# Nanobody substitutions against Shufflon protein B

The target was Shufflon protein B from Streptomyces, possibly a single domain of it.

Target sequence: MRVVESSEVTIPPAAGGYPGRAVAVAECPAGETRTGGGAVVTAGNSYADRYHLTASAPISGERWWAFATNSDPSNAGTLKAYAICAKVVKNPTLTTP

Starting nanobody, numbered sequentially along the chain: QVQLQESGGGLVQAGGSLRLSCAVSGSISSDDDMGWYRQAPGKQREFVASILIGGYTSYRDSVKGRFTISRDNAKNTVYLQMNSLKPEDTAVYYCNALKVGTGSGSPQPSYWGQGTQVTVSS

Predicted complex (target, then binder):
Amino acid sequence: MRVVESSEVTIPPAAGGYPGRAVAVAECPAGETRTGGGAVVTAGNSYADRYHLTASAPISGERWWAFATNSDPSNAGTLKAYAICAKVVKNPTLTTP
Amino acid sequence: QVQLQESGGGLVQAGGSLRLSCAVSGSISSDDDMGWYRQAPGKQREFVASILIGGYTSYRDSVKGRFTISRDNAKNTVYLQMNSLKPEDTAVYYCNALKVGTGSGSPQPSYWGQGTQVTVSS
Repeated sequence: MRVVESSEVTIPPAAGGYPGRAVAVAECPAGETRTGGGAVVTAGNSYADRYHLTASAPISGERWWAFATNSDPSNAGTLKAYAICAKVVKNPTLTTP
Repeated sequence: QVQLQESGGGLVQAGGSLRLSCAVSGSISSDDDMGWYRQAPGKQREFVASILIGGYTSYRDSVKGRFTISRDNAKNTVYLQMNSLKPEDTAVYYCNALKVGTGSGSPQPSYWGQGTQVTVSS
């Protein structure tokens, strides 16, 4: 098993009466199956309650995605997604020596 | 670049239905987040509905059960089906795209359409 990280994505400050938004996606390498995932939102200041992870879920193509919002008017945060990846043997053949 | 063009607005009686369309041109993919927002005169623009990567949908509480967002990737079009319309749904409706970014530390681009007017009479 291994953990695959997305690029770190900026969650911009709120502007025009709307929160900043960001999406991150982590994708397992070819030949591996996503078995889990997660995400981290990092606040840009001491007001962590202004930064929200609003989605963290599996999606097709052996990927994990995350969505975050930021209501801080001045400071950006960051978002990163993680996929937990493994090679899985399907329908293994029983063999006897 | 990405351009968004809304259509399907108009005048409708309370209890009626409208379907808004957002035609998308430029480099946008089925993985990018799409949404609808609305703004009534003298009010702040507010969230209405979104369809996110993976097909996940989210709605403002006041429209749940009445509005449905959908995406046709073959036509590069996002729809908002609005049923059981009320006078308080009167607003300019804007389509929005949030492009999934690949660069570390860079803000993901966000695009807005010009809007389409929806007017619900009592």

All structures and binding effects here are computed estimates that would need confirming by experiment.

## Trial 1: Asp31Glu

The Asp31Glu variant was predicted to perform on par with the running best, the starting nanobody, and was not kept. Both acids formed a salt bridge from CDR1 to target Arg63, so the pairing apparently tolerated either length.

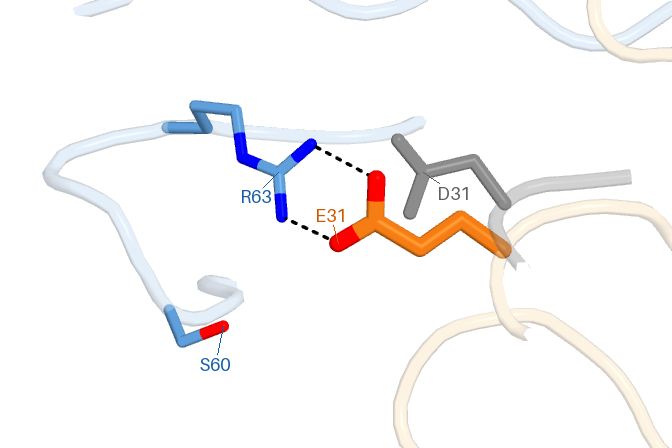
Asp31Glu near target Ser60 and Arg63, with the old side chain gray, the new one orange and target residues blue. Each close-up shows one of several predicted models, with close polar atoms joined by dashes; the text counts only contacts that most of the models share.

## Trial 2: Asp31Leu and Leu98Val

With Asp31Leu and Leu98Val, affinity was estimated to be lower than that of the running best, and both were dropped. Asp31 had paired with target Arg63, and Leu98 in CDR3 had rested against target Arg21. The variant could not be placed reliably, so neither the lost charge nor the shorter side chain could be singled out.

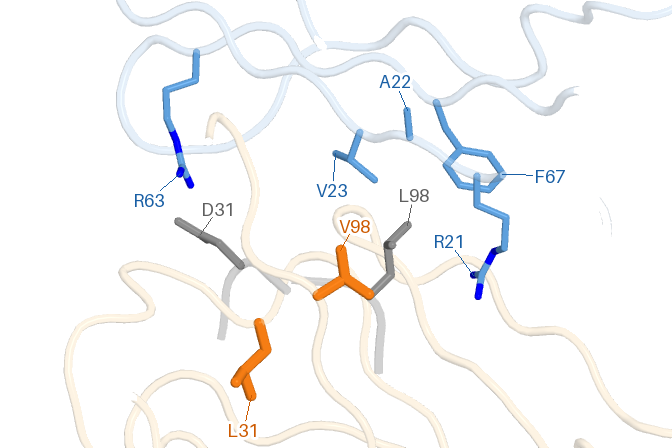
Asp31Leu and Leu98Val with target Arg21, Ala22, Val23, Arg63 and Phe67.

## Trial 3: Leu52Phe

Leu52Phe seemed to help predicted binding and entered the running best. Both side chains lay against target Trp65 and Phe67 from CDR2. A ring is a plausible partner for this aromatic patch, but the unchanged contacts did not establish why it helped here.

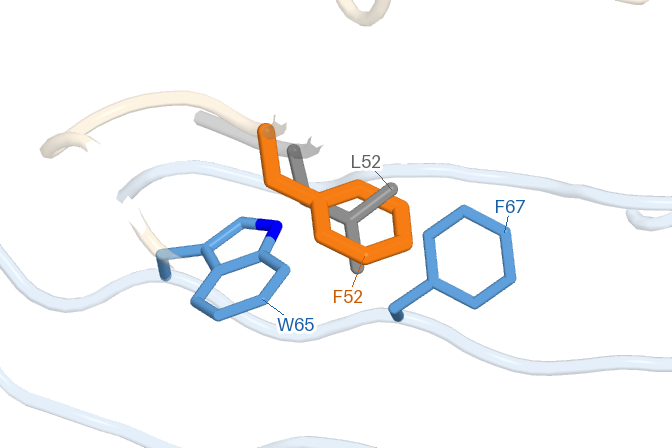
Leu52Phe beside target Trp65 and Phe67.

## Trial 4: Gly105Tyr

After Gly105Tyr, modelled affinity was about the same, and glycine stayed. Gly105 in CDR3 had only grazed target Glu8 and Thr10 in the running best. Tyrosine leaned against Glu8 and hydrogen-bonded to both through its backbone, but glycine had made those bonds in the starting design, so they needed no ring.

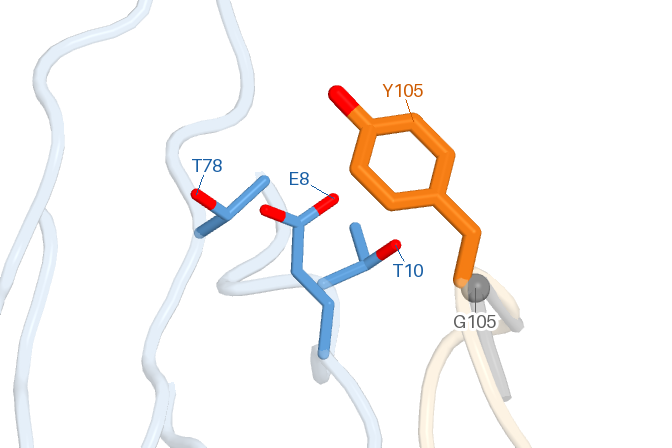
Gly105Tyr with target Glu8, Thr10 and Thr78.

## Trial 5: Gln108Asn

The Gln108Asn variant was predicted to outperform the running best and replaced it. The shorter CDR3 amide gave up target Val9 but still touched target Val23 and hydrogen-bonded to its backbone. Binder Leu98 also gained target Val23 and Phe67, and binder Val100 reached target Val25, suggesting that the loop had settled more snugly.

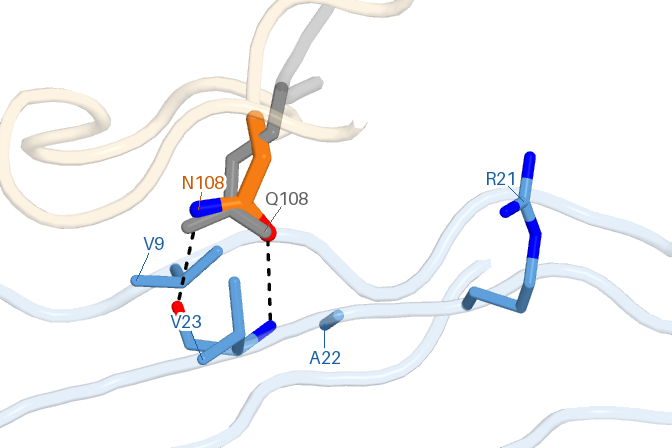
Gln108Asn with target Val9, Arg21, Ala22 and Val23.

## Trial 6: Asn108Asp

The Asn108Asp variant's estimated affinity was far below that of the running best, so asparagine stayed. Aspartate has a similar shape but cannot donate a hydrogen bond, which probably explained the lost bond to the target Val23 backbone. Binder Gly105 and Ser106 also lost their backbone pairing with target Glu8 and Thr10.

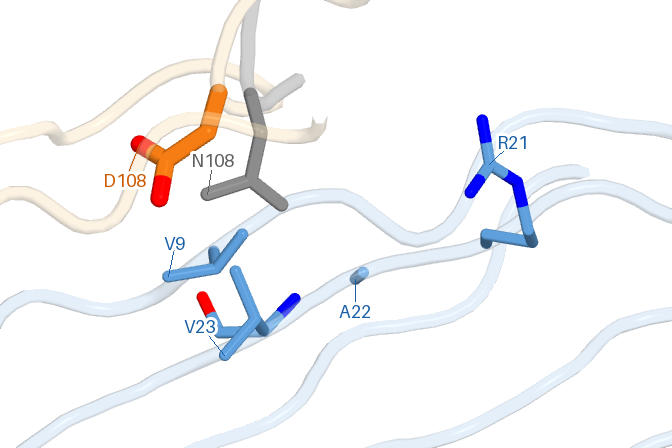
Asn108Asp with target Val9, Arg21, Ala22 and Val23.

## Trial 7: Asp33Glu and Ser110Met

Together, Asp33Glu and Ser110Met appeared to help predicted binding, and both were carried forward. Asp33 in CDR1 had only skimmed target Val23 and Phe67, whereas the longer glutamate formed a salt bridge with target Arg21 and lay against Phe67. CDR3 position 110 hardly met Arg21 with either side chain. The salt bridge was a plausible cause, but neither substitution was tested alone.

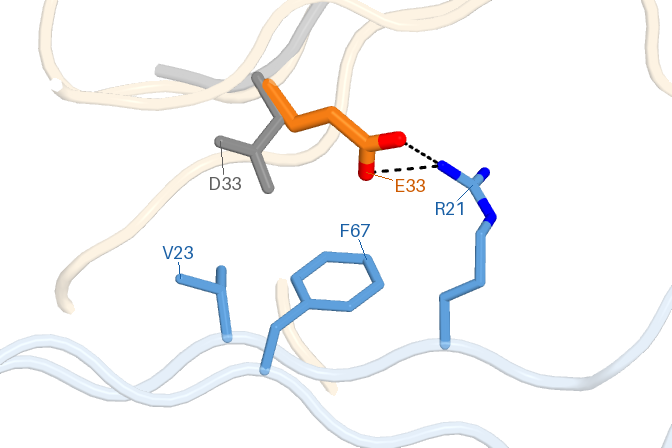
Asp33Glu with target Arg21, Val23 and Phe67.

## Trial 8: Asn96Ser

After Asn96Ser, computed affinity was lower, and the substitution was discarded. Asn96 in CDR3 had hydrogen-bonded to target Arg21, while serine, probably too short, made no stable contact. A new bond from binder Ser50 to Arg21 apparently did not compensate.

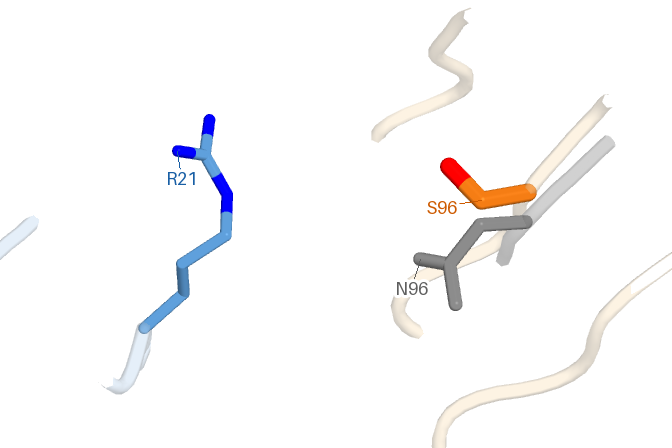
Asn96Ser near target Arg21.

## Trial 9: Asn108Met

The Asn108Met variant was predicted to perform far worse than the running best and was dropped. Methionine has no amide to bond to the target Val23 backbone, and it found no lasting contact. The change spread: binder Asn96 lost target Arg21 and framework Gln44 left target Gly16 and Gly17, although binder Tyr56 gained contacts around target Ile59.

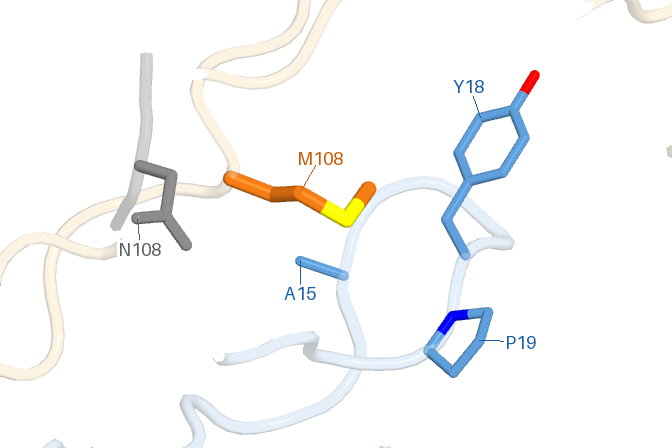
Asn108Met, with the old binder laid onto the new pose, and target Ala15, Tyr18 and Pro19.

## Trial 10: Asn108Ser

Affinity for the Asn108Ser variant was estimated to be much lower than for the running best, which stood. Serine only brushed target Val9, Ala22 and Val23, and the bond from position 108 to the Val23 backbone was gone, although binder Gly101 formed one instead. Taken together, the variants suggested that this position needed a hydrogen-bond donor with asparagine's reach.

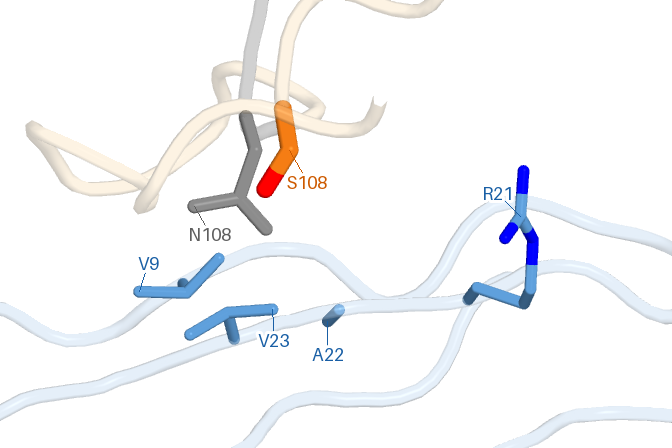
Asn108Ser with target Val9, Arg21, Ala22 and Val23.

## Trial 11: Leu98Ile and Ser104Asn

Leu98Ile with Ser104Asn seemed to hurt predicted binding badly, and neither was kept. Leu98 had nestled against target Arg21, Ala22, Val23 and Phe67, while isoleucine, which branches nearer the backbone, lost Ala22 and Val23. CDR3 position 104 stayed at the fringe of target Ser7 and Glu8. That pointed toward position 98, without isolating it.

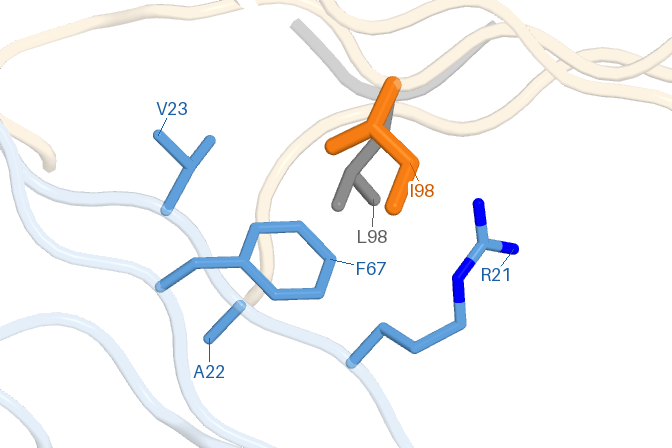
Leu98Ile with target Arg21, Ala22, Val23 and Phe67.

## Trial 12: Ser104Thr

After Ser104Thr, predicted affinity was essentially unchanged, and serine was retained. Both residues only grazed target Ser7 and Glu8, so the added methyl group probably had little to engage.

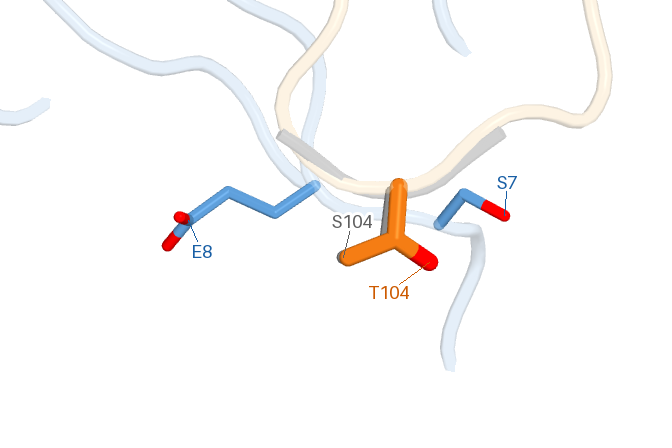
Ser104Thr near target Ser7 and Glu8.

## Trial 13: Thr102Gly and Gly103Ser

The variant with Thr102Gly and Gly103Ser was predicted to perform better and became the running best. Position 102 lost a faint contact with target Ser7, and position 103 went from skimming target Ser7 and Glu8 to skimming Glu8 alone. These contacts did not explain the gain, though moving the flexible glycine may have eased the bend of CDR3.

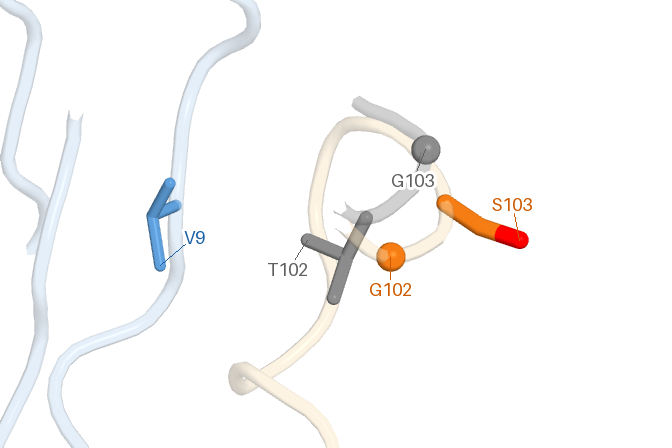
Thr102Gly and Gly103Ser with target Val9.

## Trial 14: Asn96Asp and Gly105Arg

With Asn96Asp and Gly105Arg, estimated affinity fell below that of the running best, and both were dropped. Asp96 turned the hydrogen bond with target Arg21 into a salt bridge. Arg105 kept the backbone bonds to target Glu8 and Thr10 and added a salt bridge to Glu8. The contacts did not account for the loss, although burying charges can cost more than pairing them returns.

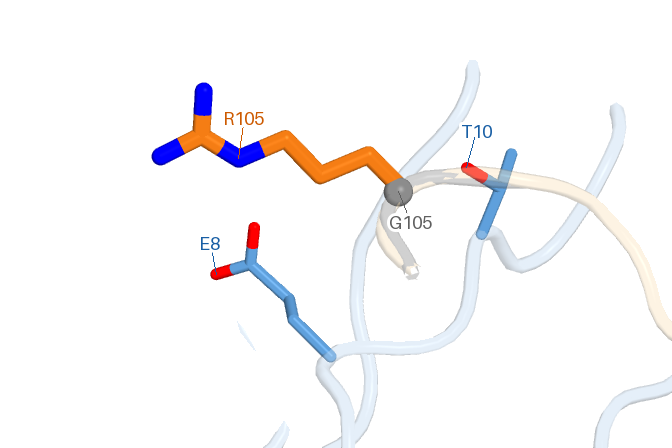
Gly105Arg with target Glu8 and Thr10.

## Trial 15: Leu98Pro

Leu98Pro appeared very harmful to predicted binding and was discarded. No reliable placement emerged for the variant. Proline lacks leucine's reach toward target Arg21, Ala22, Val23 and Phe67, and may also have distorted the CDR3 backbone.

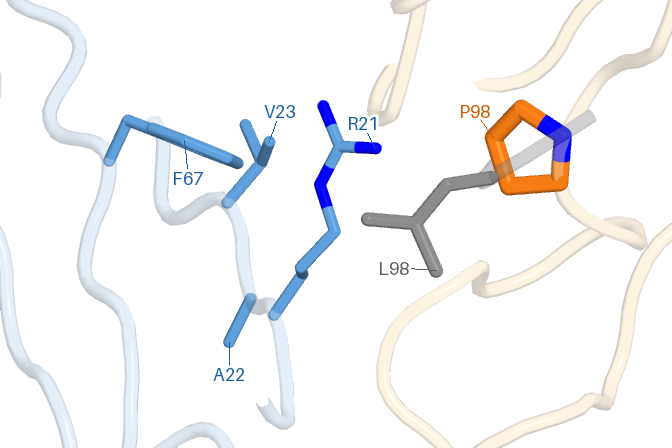
Leu98Pro with target Arg21, Ala22, Val23 and Phe67.

## Trial 16: Ile53Tyr

After Ile53Tyr, computed affinity was about the same, so isoleucine stayed. Both CDR2 side chains lay against target Ile59 and Trp65, and tyrosine added hydrogen bonds to target Ser60. These may have merely replaced bonds to water.

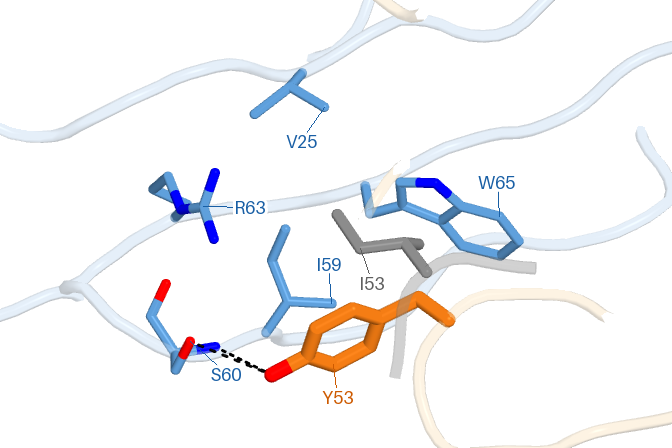
Ile53Tyr with target Val25, Ile59, Ser60, Arg63 and Trp65.

## Trial 17: Phe52Leu

The Phe52Leu variant was predicted to perform on par with the running best, and phenylalanine was kept. Leucine again touched target Trp65 and Phe67. The advantage seen in trial 3 may therefore have depended on the rest of the design.

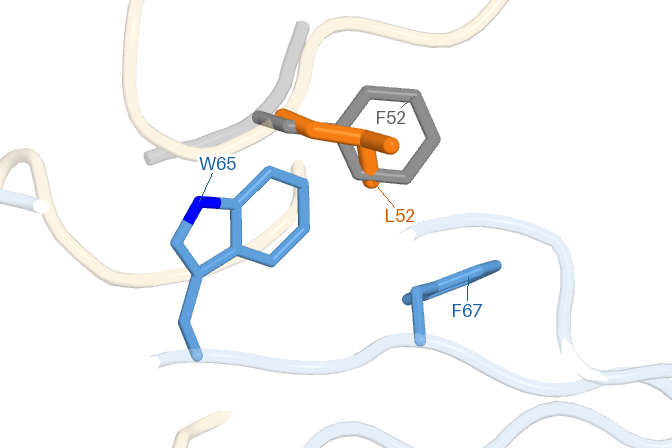
Phe52Leu beside target Trp65 and Phe67.

## Trial 18: Phe52Ile and Ile53Leu

With Phe52Ile and Ile53Leu, estimated affinity was close to that of the running best, which was retained. Ile52 kept target Trp65 but lost Phe67, while Leu53 preserved the contacts with target Ile59 and Trp65. This patch seemed to accept various hydrophobic shapes.

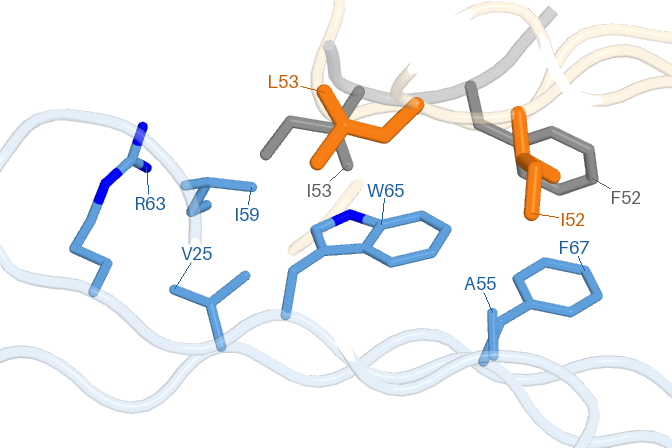
Phe52Ile and Ile53Leu with target Val25, Ala55, Ile59, Arg63, Trp65 and Phe67.

## Trial 19: Leu98Val

Leu98Val seemed to hurt predicted binding severely, and leucine stayed. The shorter valine only brushed target Arg21 and Val23 and lost Ala22 and Phe67. Hydrophobicity alone was apparently insufficient without leucine's length and shape.

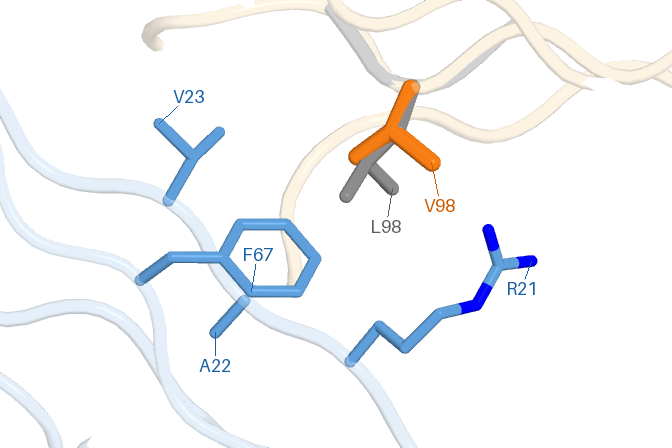
Leu98Val with target Arg21, Ala22, Val23 and Phe67.

## The final design and what the target wants

The overall best came from trial 13 and carried Asp33Glu, Leu52Phe, Thr102Gly, Gly103Ser, Gln108Asn and Ser110Met. It was predicted to bind far better than the start, with a confidently modelled interface.

Final sequence: QVQLQESGGGLVQAGGSLRLSCAVSGSISSDDEMGWYRQAPGKQREFVASIFIGGYTSYRDSVKGRFTISRDNAKNTVYLQMNSLKPEDTAVYYCNALKVGGSSGSPNPMYWGQGTQVTVSS

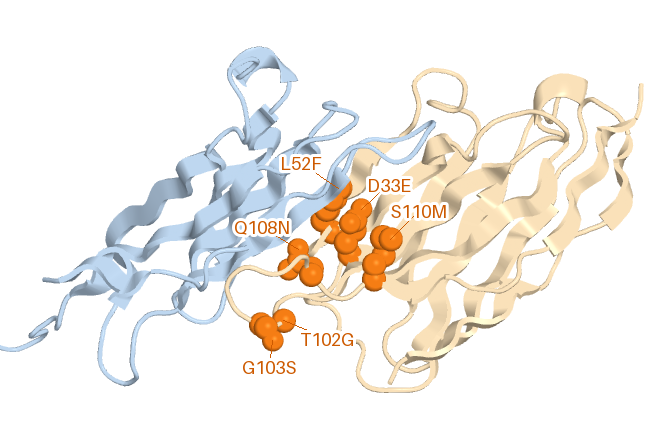
The whole final complex, with the target pale blue, the binder pale orange and side chains that differ from the start as orange spheres.

The predictions favored a close fit of CDR3 to the target strand from Arg21 to Val25. This called for leucine at binder position 98 and asparagine at 108, bonded to the target Val23 backbone, with binder Val100 alongside. Target Arg21 was best served by binder Asn96, and the favored design added Glu33 and retained Tyr37 as partners. Either acid at binder position 31 suited target Arg63.

Binder positions 52 and 53 accepted several hydrophobic side chains against target Ile59, Trp65 and Phe67. Binder Gly105 and Ser106 held target Glu8 and Thr10 through the backbone, while framework Tyr37, Arg45 and Trp112 lay against target Tyr18.

The predictions argued against shortening or reshaping Leu98, replacing the Asn108 amide, shrinking Asn96, and adding the charges Asp96 and Arg105 together.